# A nanobody against bacterial tyrosine phenol-lyase

The target is bacterial tyrosine phenol-lyase.

Target sequence: MFLDARRFCPHLKQEEDFPAQALAAAIYVECGVRTMERGIISAGRDIKTGENHHPKLETVRITIPRRVYTYTHMDLVADGIIHLFKHKQDIKGLRFVYEPKQLRFFTARFEQK

Starting nanobody: QVQLVESGGGLVQTGDSLRLSCAASGRTDGVFLMGWFRQAPGKERELVAAITLRSGRLYYADFAKGRFTISRDNAKNMLYLRMSSLKPEDTAVYYCAAFSLTDEGDETVLEPYWGQGTQVTVSS

Predicted starting complex, target first:
Amino acid sequence: MFLDARRFCPHLKQEEDFPAQALAAAIYVECGVRTMERGIISAGRDIKTGENHHPKLETVRITIPRRVYTYTHMDLVADGIIHLFKHKQDIKGLRFVYEPKQLRFFTARFEQK
Amino acid sequence: QVQLVESGGGLVQTGDSLRLSCAASGRTDGVFLMGWFRQAPGKERELVAAITLRSGRLYYADFAKGRFTISRDNAKNMLYLRMSSLKPEDTAVYYCAAFSLTDEGDETVLEPYWGQGTQVTVSS
């Protein structure tokens, strides 16, 4: 299941702020839950122009390893979900600290703006 | 799949009380968090109250504290929202929500479910 980062964070612009990656980072910070961006970062850049592709979907996949999950972990996830809903306008965009030419979804580094 | 059906909305006057109900059915064994959200015309959907199903931890929006009470009947798979001292600002569609963990192969995925909503209108 994917969260729609553009609807969740309408204040973040897809090309400038990378909404799905920013939401993924916020979820990780709040909950310790690993997530995967599925949007402008994973879509990459056009080889010829260097411009970002602009996918229609800007979503975050939330995944939790089954073997590590406990009842205490469920409460932490709940706290994080509630906090994100209360404070979604405070989620800030990201900028590249390091952007590789290939496979940036796996190897790029970001900082909060 | 989790199905959520809200009921109990309606037209009331300022200062009245109202109790919303949400019936949960389907594959509810993975649901760990349920709550009420509301959406007024032209506004984003916002949290009203939530409860964790195992530990019973409660969450309330600031506007709801002292006026609204969330509760759950585990035996009936029912979620409730008692609203008192209602104000015109509480006018909205109220949605029941459930958050479940669903297995997809070797991963567990967080999945939200929403009801169709029930209208609450508070006249002055």

All structures and effects on binding described here are a model's predictions, presumably reasonable but never measured.

## 1. R54E + E107D + T108S

The first variant alters nanobody Arg54 in CDR2 and Glu107 and Thr108 in CDR3. Their original partners are unknown, since the starting design cannot be placed reliably. The variant outperforms it in silico and becomes the running best.

Glu54 rests against target Tyr71, Asp107 touches target Thr63 and forms a salt bridge with Arg34, and Ser108 pairs its backbone with that of target Ile64. Which substitution settles the pose is unresolved.

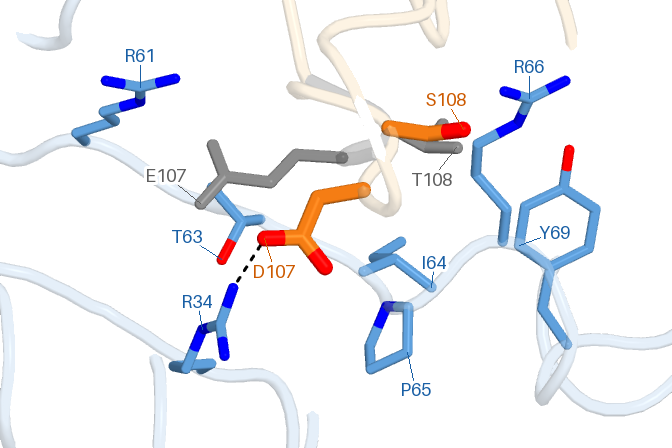
T108S and E107D, with old side chains in gray and new in orange, beside target residues in blue, including Arg34, Thr63 and Ile64. Throughout, dashed lines are the polar contacts of just the one model drawn; only those that persist from model to model count as bonds in the text.

## 2. F32L + L110I

Nanobody Phe32, in CDR1, lies against Met74, Val77, Ala78 and Ile81 of a target helix. Nanobody Leu110 touches target Ile62 and pairs with its backbone. This variant underperforms the running best and has no dependable pose. Leucine may underfill the hydrophobic patch, or the branching of isoleucine may fit poorly beside the strand.

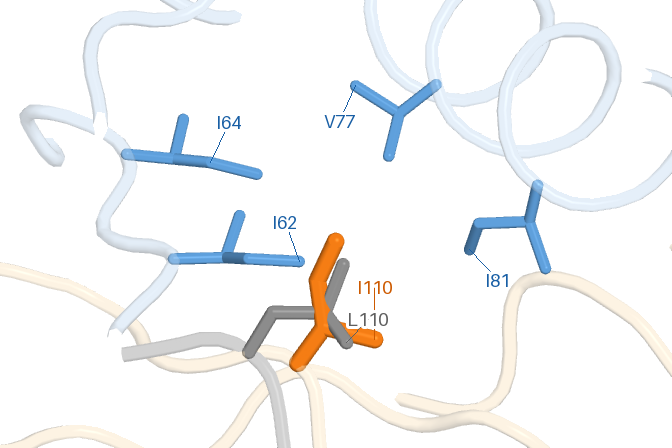
L110I with target Ile62, Ile64, Val77 and Ile81.

## 3. S55L + E104D + P112A

On the nanobody, Ser55 hydrogen-bonds to target Asp75, Glu104 forms a salt bridge with target Arg61, and Pro112 grazes target Met1 and Leu3. In silico, the combination underperforms by a wide margin, leaving its placement uncertain. Leucine's side chain cannot hydrogen-bond, and the shorter aspartate may not reach the arginine.

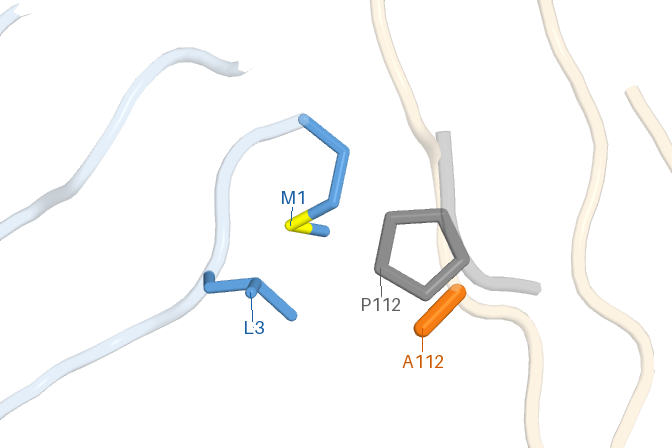
P112A beside target Met1 and Leu3.

## 4. D107F + S108T

Nanobody Asp107 meets target Arg34 and Thr63, while Ser108 bonds to the backbone of target Ile64. Replacing both gives a variant that underperforms, with no reliable binding mode. Phenylalanine cannot form the salt bridge, which may matter here, but its effect is not separated from that of threonine.

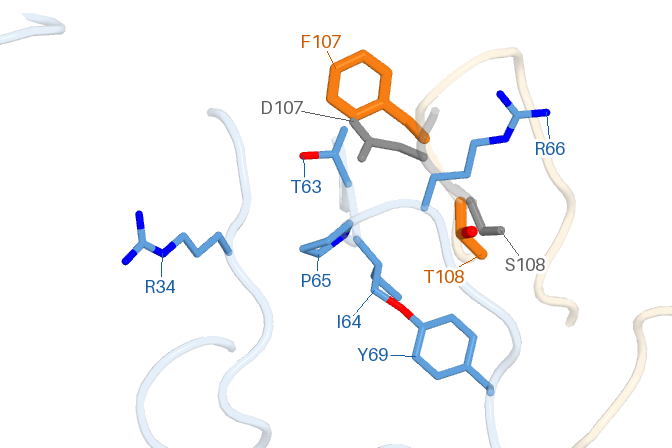
D107F and S108T near target Arg34, Thr63 and Ile64.

## 5. E104G + L110F

These CDR3 substitutions replace Glu104, the charge partner of target Arg61, and Leu110, which lies along target Ile62. The variant underperforms in silico and cannot be positioned with confidence. Glycine removes a charge and may loosen the loop, while phenylalanine could crowd the paired backbones.

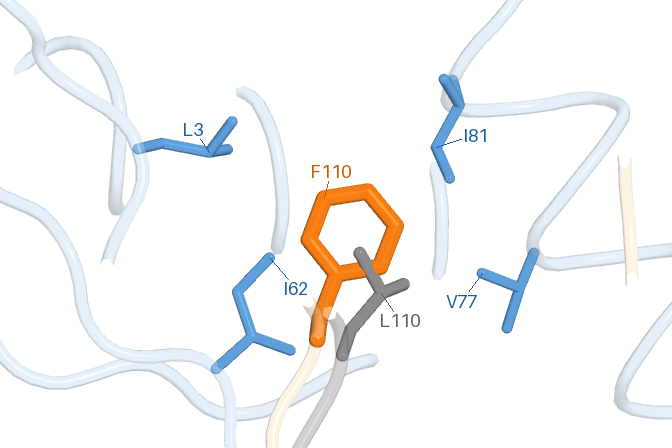
L110F among target Leu3, Ile62, Val77 and Ile81.

## 6. E54F + D103E + D107K

Nanobody Glu54 touches target Tyr71, and Asp103 and Asp107 pair with target Arg66 and Arg34, respectively. The result heavily underperforms the running best. No trustworthy pose emerges, though repulsion between the new lysine and target Arg34 is one plausible contributor.

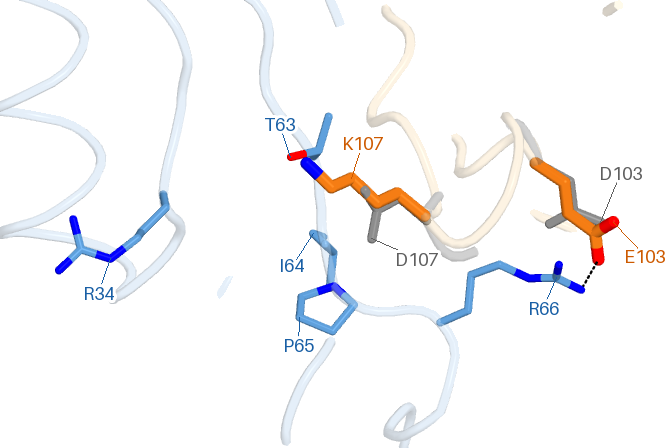
D103E and D107K with target Arg34, Thr63 and Arg66.

## 7. T52E + S108D

Thr52 in CDR2 brushes target Asp75 and Ala78, and Ser108 in CDR3 pairs with target Ile64. This variant underperforms greatly in silico, and its pose is unresolved. A glutamate near target Asp75 may be repelled, and aspartate is generally poorly suited to strand-like pairing.

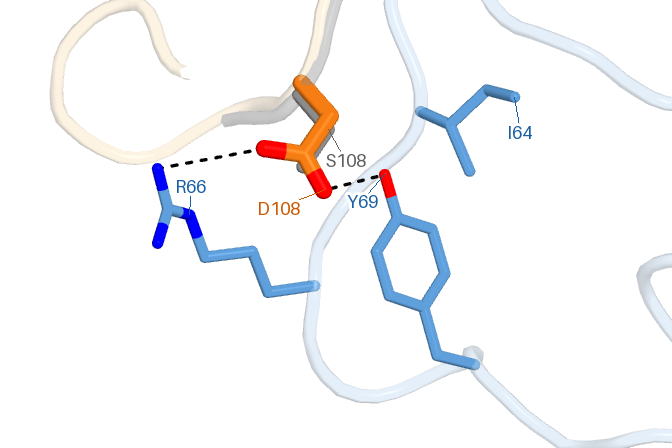
S108D near target Ile64, Arg66 and Tyr69.

## 8. Y59F + P112Y

Tyr59 in CDR2 contacts target Ala78, Asp79 and Ile82, hydrogen-bonding to the aspartate. Nanobody Pro112 only skims the start of the target chain. The pair underperforms and yields no convincing pose. Losing the hydroxyl at 59 probably costs the hydrogen bond, although added bulk at 112 could also be responsible.

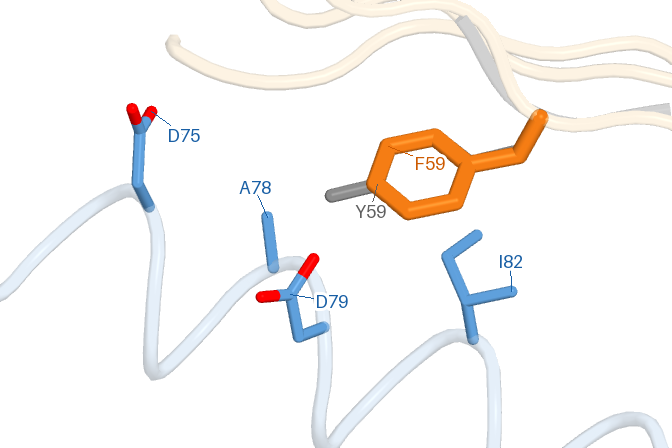
Y59F with target Asp75, Ala78, Asp79 and Ile82.

## 9. S55N + L101F + V109Q

Nanobody Ser55 bonds to target Asp75. In CDR3, Leu101 sits against target Ile64, Tyr69 and Met74, and Val109 against target Arg61. By a wide margin, this variant outperforms the running best in silico, and all three substitutions are carried forward.

Asn55 preserves the hydrogen bond, while Phe101 keeps target Ile64 and Met74 and exchanges Tyr69 for Val77. Gln109 adds a hydrogen bond to target Arg61. Nearby, nanobody Ser108 settles against target Ile64, and Asp107 leaves target Thr63. Fuller hydrophobic packing and the added polar bond may both contribute.

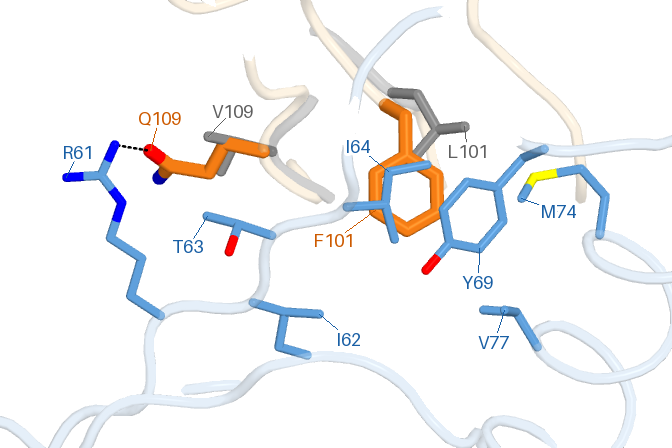
L101F and V109Q with target Arg61, Ile64, Tyr69, Met74 and Val77.

## 10. D103P + P112E

Nanobody Asp103 forms a salt bridge with target Arg66, and Pro112 now rests on target Leu3. The variant outperforms the running best and takes its place.

Pro103 still touches target Arg66, without the charge pairing. Glu112 lies along target Met1, Phe2 and Leu3 and hydrogen-bonds to their backbone, and nanobody Asn55 gains contact with target Tyr71. A carboxylate suits exposed backbone NH groups, which may more than repay the lost salt bridge.

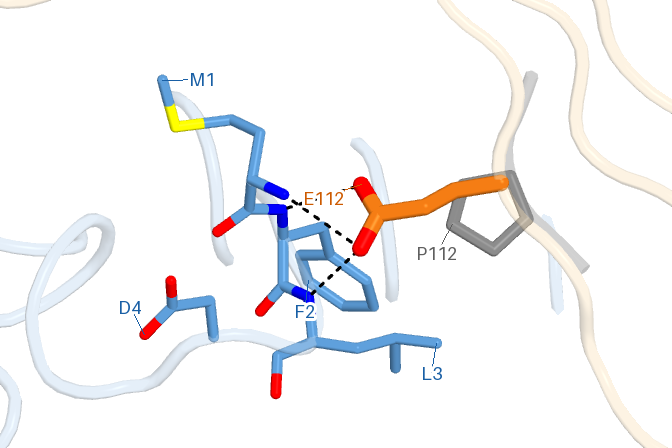
P112E beside target Met1, Phe2, Leu3 and Asp4.

## 11. D107R + S108T

Nanobody Asp107 pairs with target Arg34, and Ser108 with the backbone of target Ile64. In silico, the variant underperforms severely.

Arg107 touches target Thr63 and Pro65 but has no salt bridge, while Thr108 keeps the backbone bond and reaches target Tyr69. Despite some added packing elsewhere, the nanobody loses the Glu44 salt bridge to target Lys88 and contacts with target Met1 and Phe2. As with lysine earlier, a positive charge may be unwelcome near target Arg34.

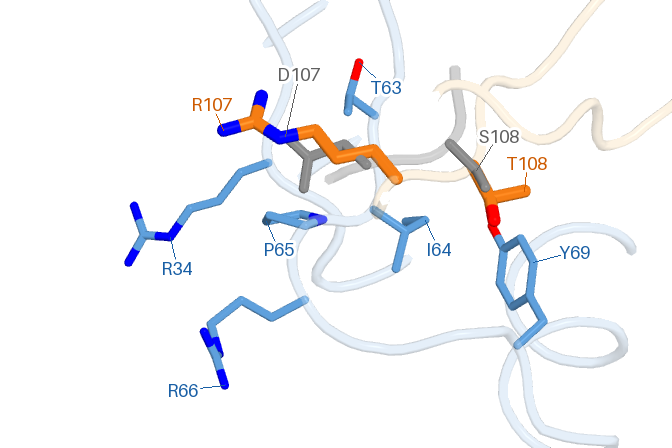
D107R and S108T with target Arg34, Thr63, Ile64, Pro65 and Tyr69.

## 12. F99H + P103W

Phe99 in CDR3 nestles among target Phe2, Ile81 and Phe85, and Pro103 touches target Arg66. This pairing greatly underperforms the running best.

His99 retains only target Ile81. Trp103 adds target Tyr69, but nanobody Phe32, Glu44 and Arg45 each lose contact with a partner. The smaller, polar histidine probably serves the aromatic cluster poorly, though the bulky tryptophan may share the blame.

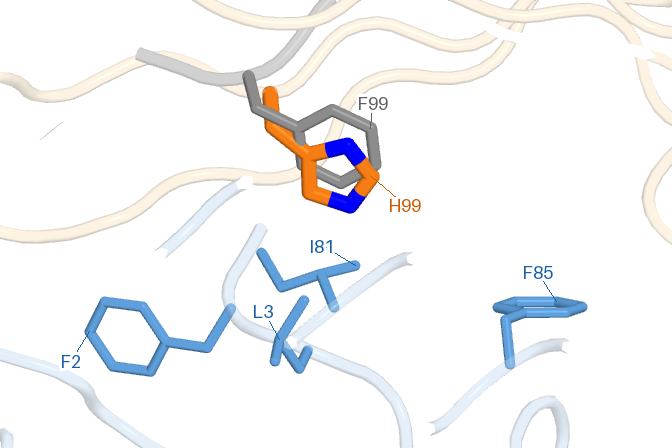
F99H among target Phe2, Leu3, Ile81 and Phe85.

## 13. L33F + S108P

Leu33 in CDR1 contacts target Ala78 and Ile81, while nanobody Ser108 pairs with target Ile64. The variant underperforms in silico.

Phe33 extends to target Ile82 and Phe85, and Pro108 keeps a backbone bond while touching target Arg66. However, nanobody Phe32 loses target Ile81, and framework contacts rearrange. The larger ring may gain its contacts at its neighbors' expense.

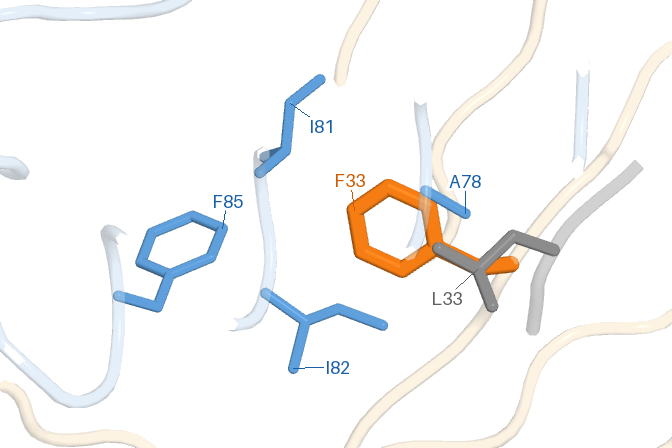
L33F against target Ala78, Ile81, Ile82 and Phe85.

## 14. P103E + E112V

Nanobody Pro103 leans on target Arg66, and Glu112 holds the backbone of target Met1 through Leu3. With both replaced, the design underperforms by a large margin.

Glu103 restores a salt bridge to target Arg66, but Val112 scarcely reaches target Phe2, which also loses contact with nanobody Phe99. Together with variant 10, this suggests that the hydrogen bonds at 112 matter more than a charge pair at 103.

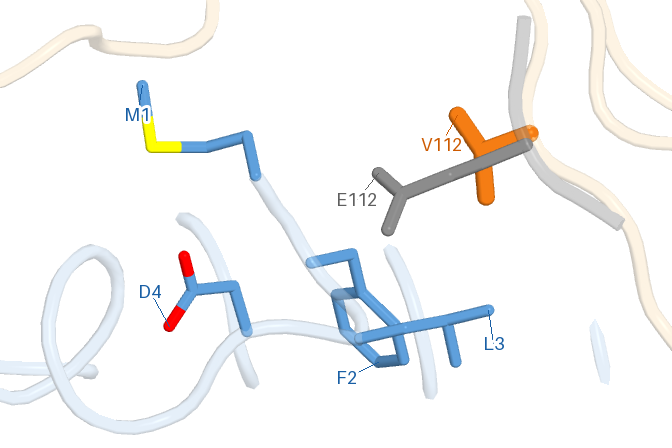
E112V beside target Met1, Phe2, Leu3 and Asp4.

## 15. T102P + S108T

Thr102 in CDR3 has no consistent target partner, and Ser108 makes its backbone bond to target Ile64. This variant outperforms in silico, becoming the running best.

Pro102 only grazes target Arg66. Thr108 keeps the bond and adds packing against target Ile64 and Arg66. Some contacts lapse, including the salt bridge from nanobody Asp107 to target Arg34. Proline may stiffen the loop, and threonine favors extended backbones. S108T also appears in variants 4 and 11, so their setbacks may stem from position 107.

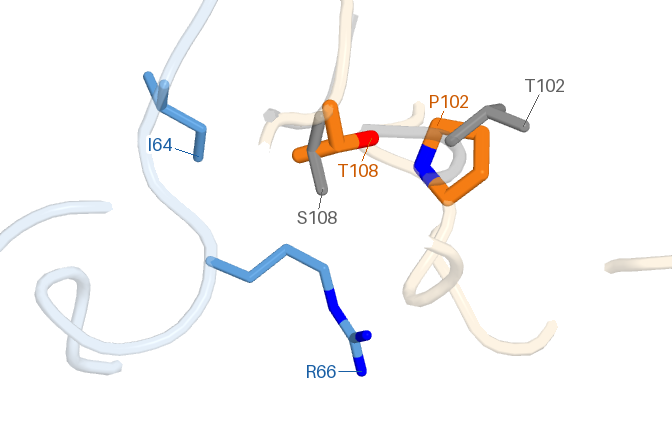
T102P and S108T with target Ile64 and Arg66.

## 16. E54Y + N55F + R57P

In CDR2, Glu54 touches target Tyr71, Asn55 bonds to target Asp75, and Arg57 lies over that aspartate while forming a salt bridge with target Asp79. The variant underperforms drastically and lacks a credible pose. Phenylalanine and proline probably deprive the helix's acidic face of its polar partners.

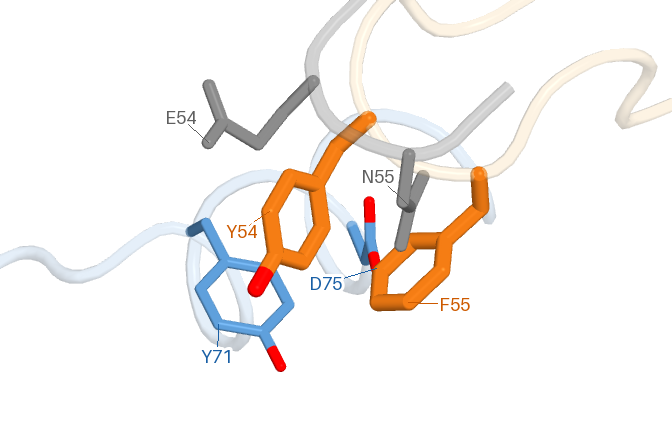
E54Y and N55F, overlaid on the earlier pose, near target Tyr71 and Asp75.

## 17. R57K + F99Q + P103Q

Nanobody Arg57 engages target Asp75 and Asp79, Phe99 meets target Phe2, Ile81 and Phe85, and Pro103 bonds through its backbone to target Arg66. In silico, the variant strongly underperforms, with no secure placement. Lysine preserves the charge at 57, so losing the ring at 99 is a likelier cause, consistent with variant 12. Both variants also replace Pro103, however.

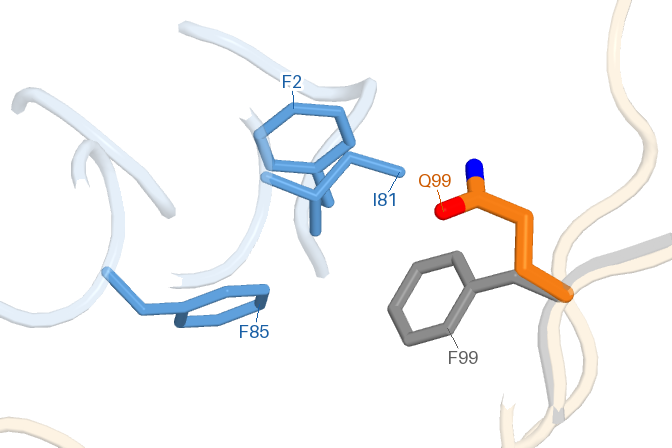
F99Q, overlaid on the earlier pose, with target Phe2, Ile81 and Phe85.

## 18. F32H + Y59T + D107T

Nanobody Phe32 covers the hydrophobic patch between target Met74 and Ile81. Tyr59 bonds to target Asp79 and touches Ile82, and Asp107 rests on target Thr63. The combination markedly underperforms the running best.

His32 keeps target Met74 but turns toward Tyr71 and Asp75, hydrogen-bonding to the latter, while nanobody Asn55 loses its own bond there. Both threonines make only glancing contacts. Poorer coverage of the helix probably outweighs the packing gained elsewhere.

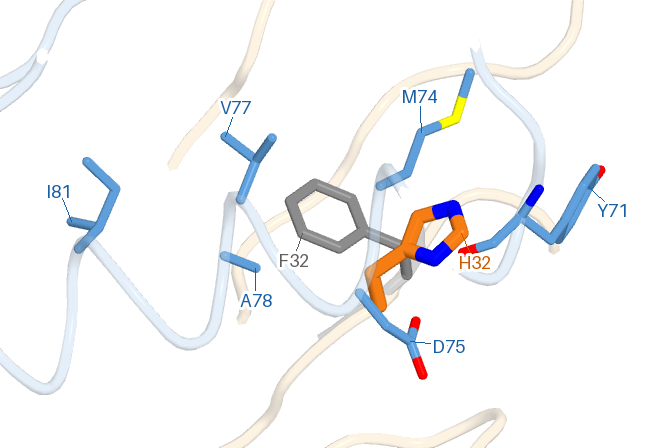
F32H with target Tyr71, Met74, Asp75, Val77, Ala78 and Ile81.

## 19. R57Y + Q109Y

Nanobody Arg57 pairs with target Asp79, while Gln109 now only brushes target Arg61, Ile62 and Thr63. The variant underperforms by far in silico and cannot be placed reliably. Removing the positive charge beside the acidic helix is a plausible cause, although the ring at 109 could also interfere.

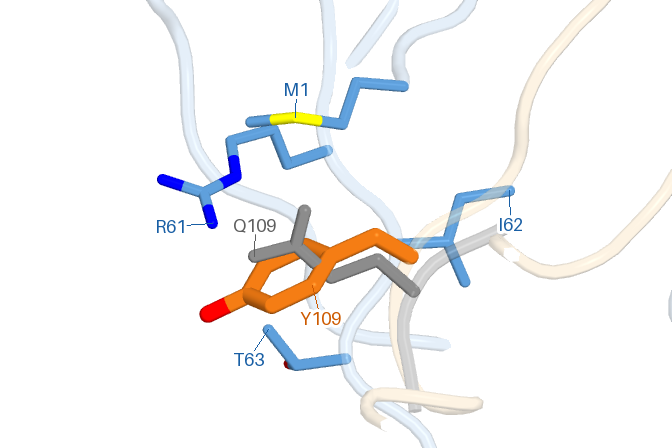
Q109Y, overlaid on the earlier pose, near target Met1, Arg61, Ile62 and Thr63.

## What the target wants from a binder

Variant 15 is the overall best, far outperforming the start in silico with a confidently predicted interface. It carries R54E + S55N + L101F + T102P + D103P + E107D + V109Q + P112E, with position 108 back at its original threonine.

Final nanobody: QVQLVESGGGLVQTGDSLRLSCAASGRTDGVFLMGWFRQAPGKERELVAAITLENGRLYYADFAKGRFTISRDNAKNMLYLRMSSLKPEDTAVYYCAAFSFPPEGDDTQLEEYWGQGTQVTVSS

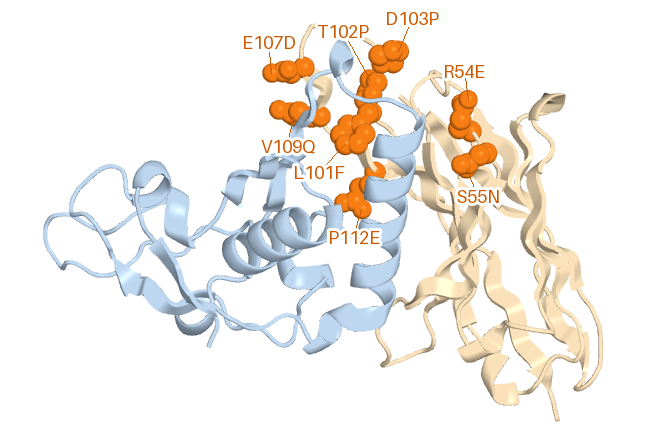
The final complex, with the target in pale blue, the nanobody in pale orange and side chains that differ from the start as orange spheres.

The predictions favor hydrophobic coverage of the target helix from Met74 to Phe85 and its neighbors Phe2, Ile62 and Ile64. The nanobody supplies phenylalanines at 32, 99 and 101 and leucines at 33 and 110, supported by framework Phe37, Leu47 and Trp114. Its Thr108 and Leu110 also pair backbone to backbone with the target strand, and the preceding loop accommodates prolines at 102 and 103.

Around this core, the predictions favor matched polar groups. Target Asp75 and Asp79 suit hydrogen-bond donors at nanobody positions 55 and 59 and arginine at 57. Glutamate at 112 suits the backbone at the start of the target chain as modelled, and framework Glu44 pairs with target Lys88.

The predictions disfavor nanobody variants with polar replacements at 32 or 99, a positive charge at 107, acids at 52 and 108, or nonpolar side chains in place of the polar partners at 55, 57 and 112. Because every variant combines substitutions, these preferences for individual positions remain inferences.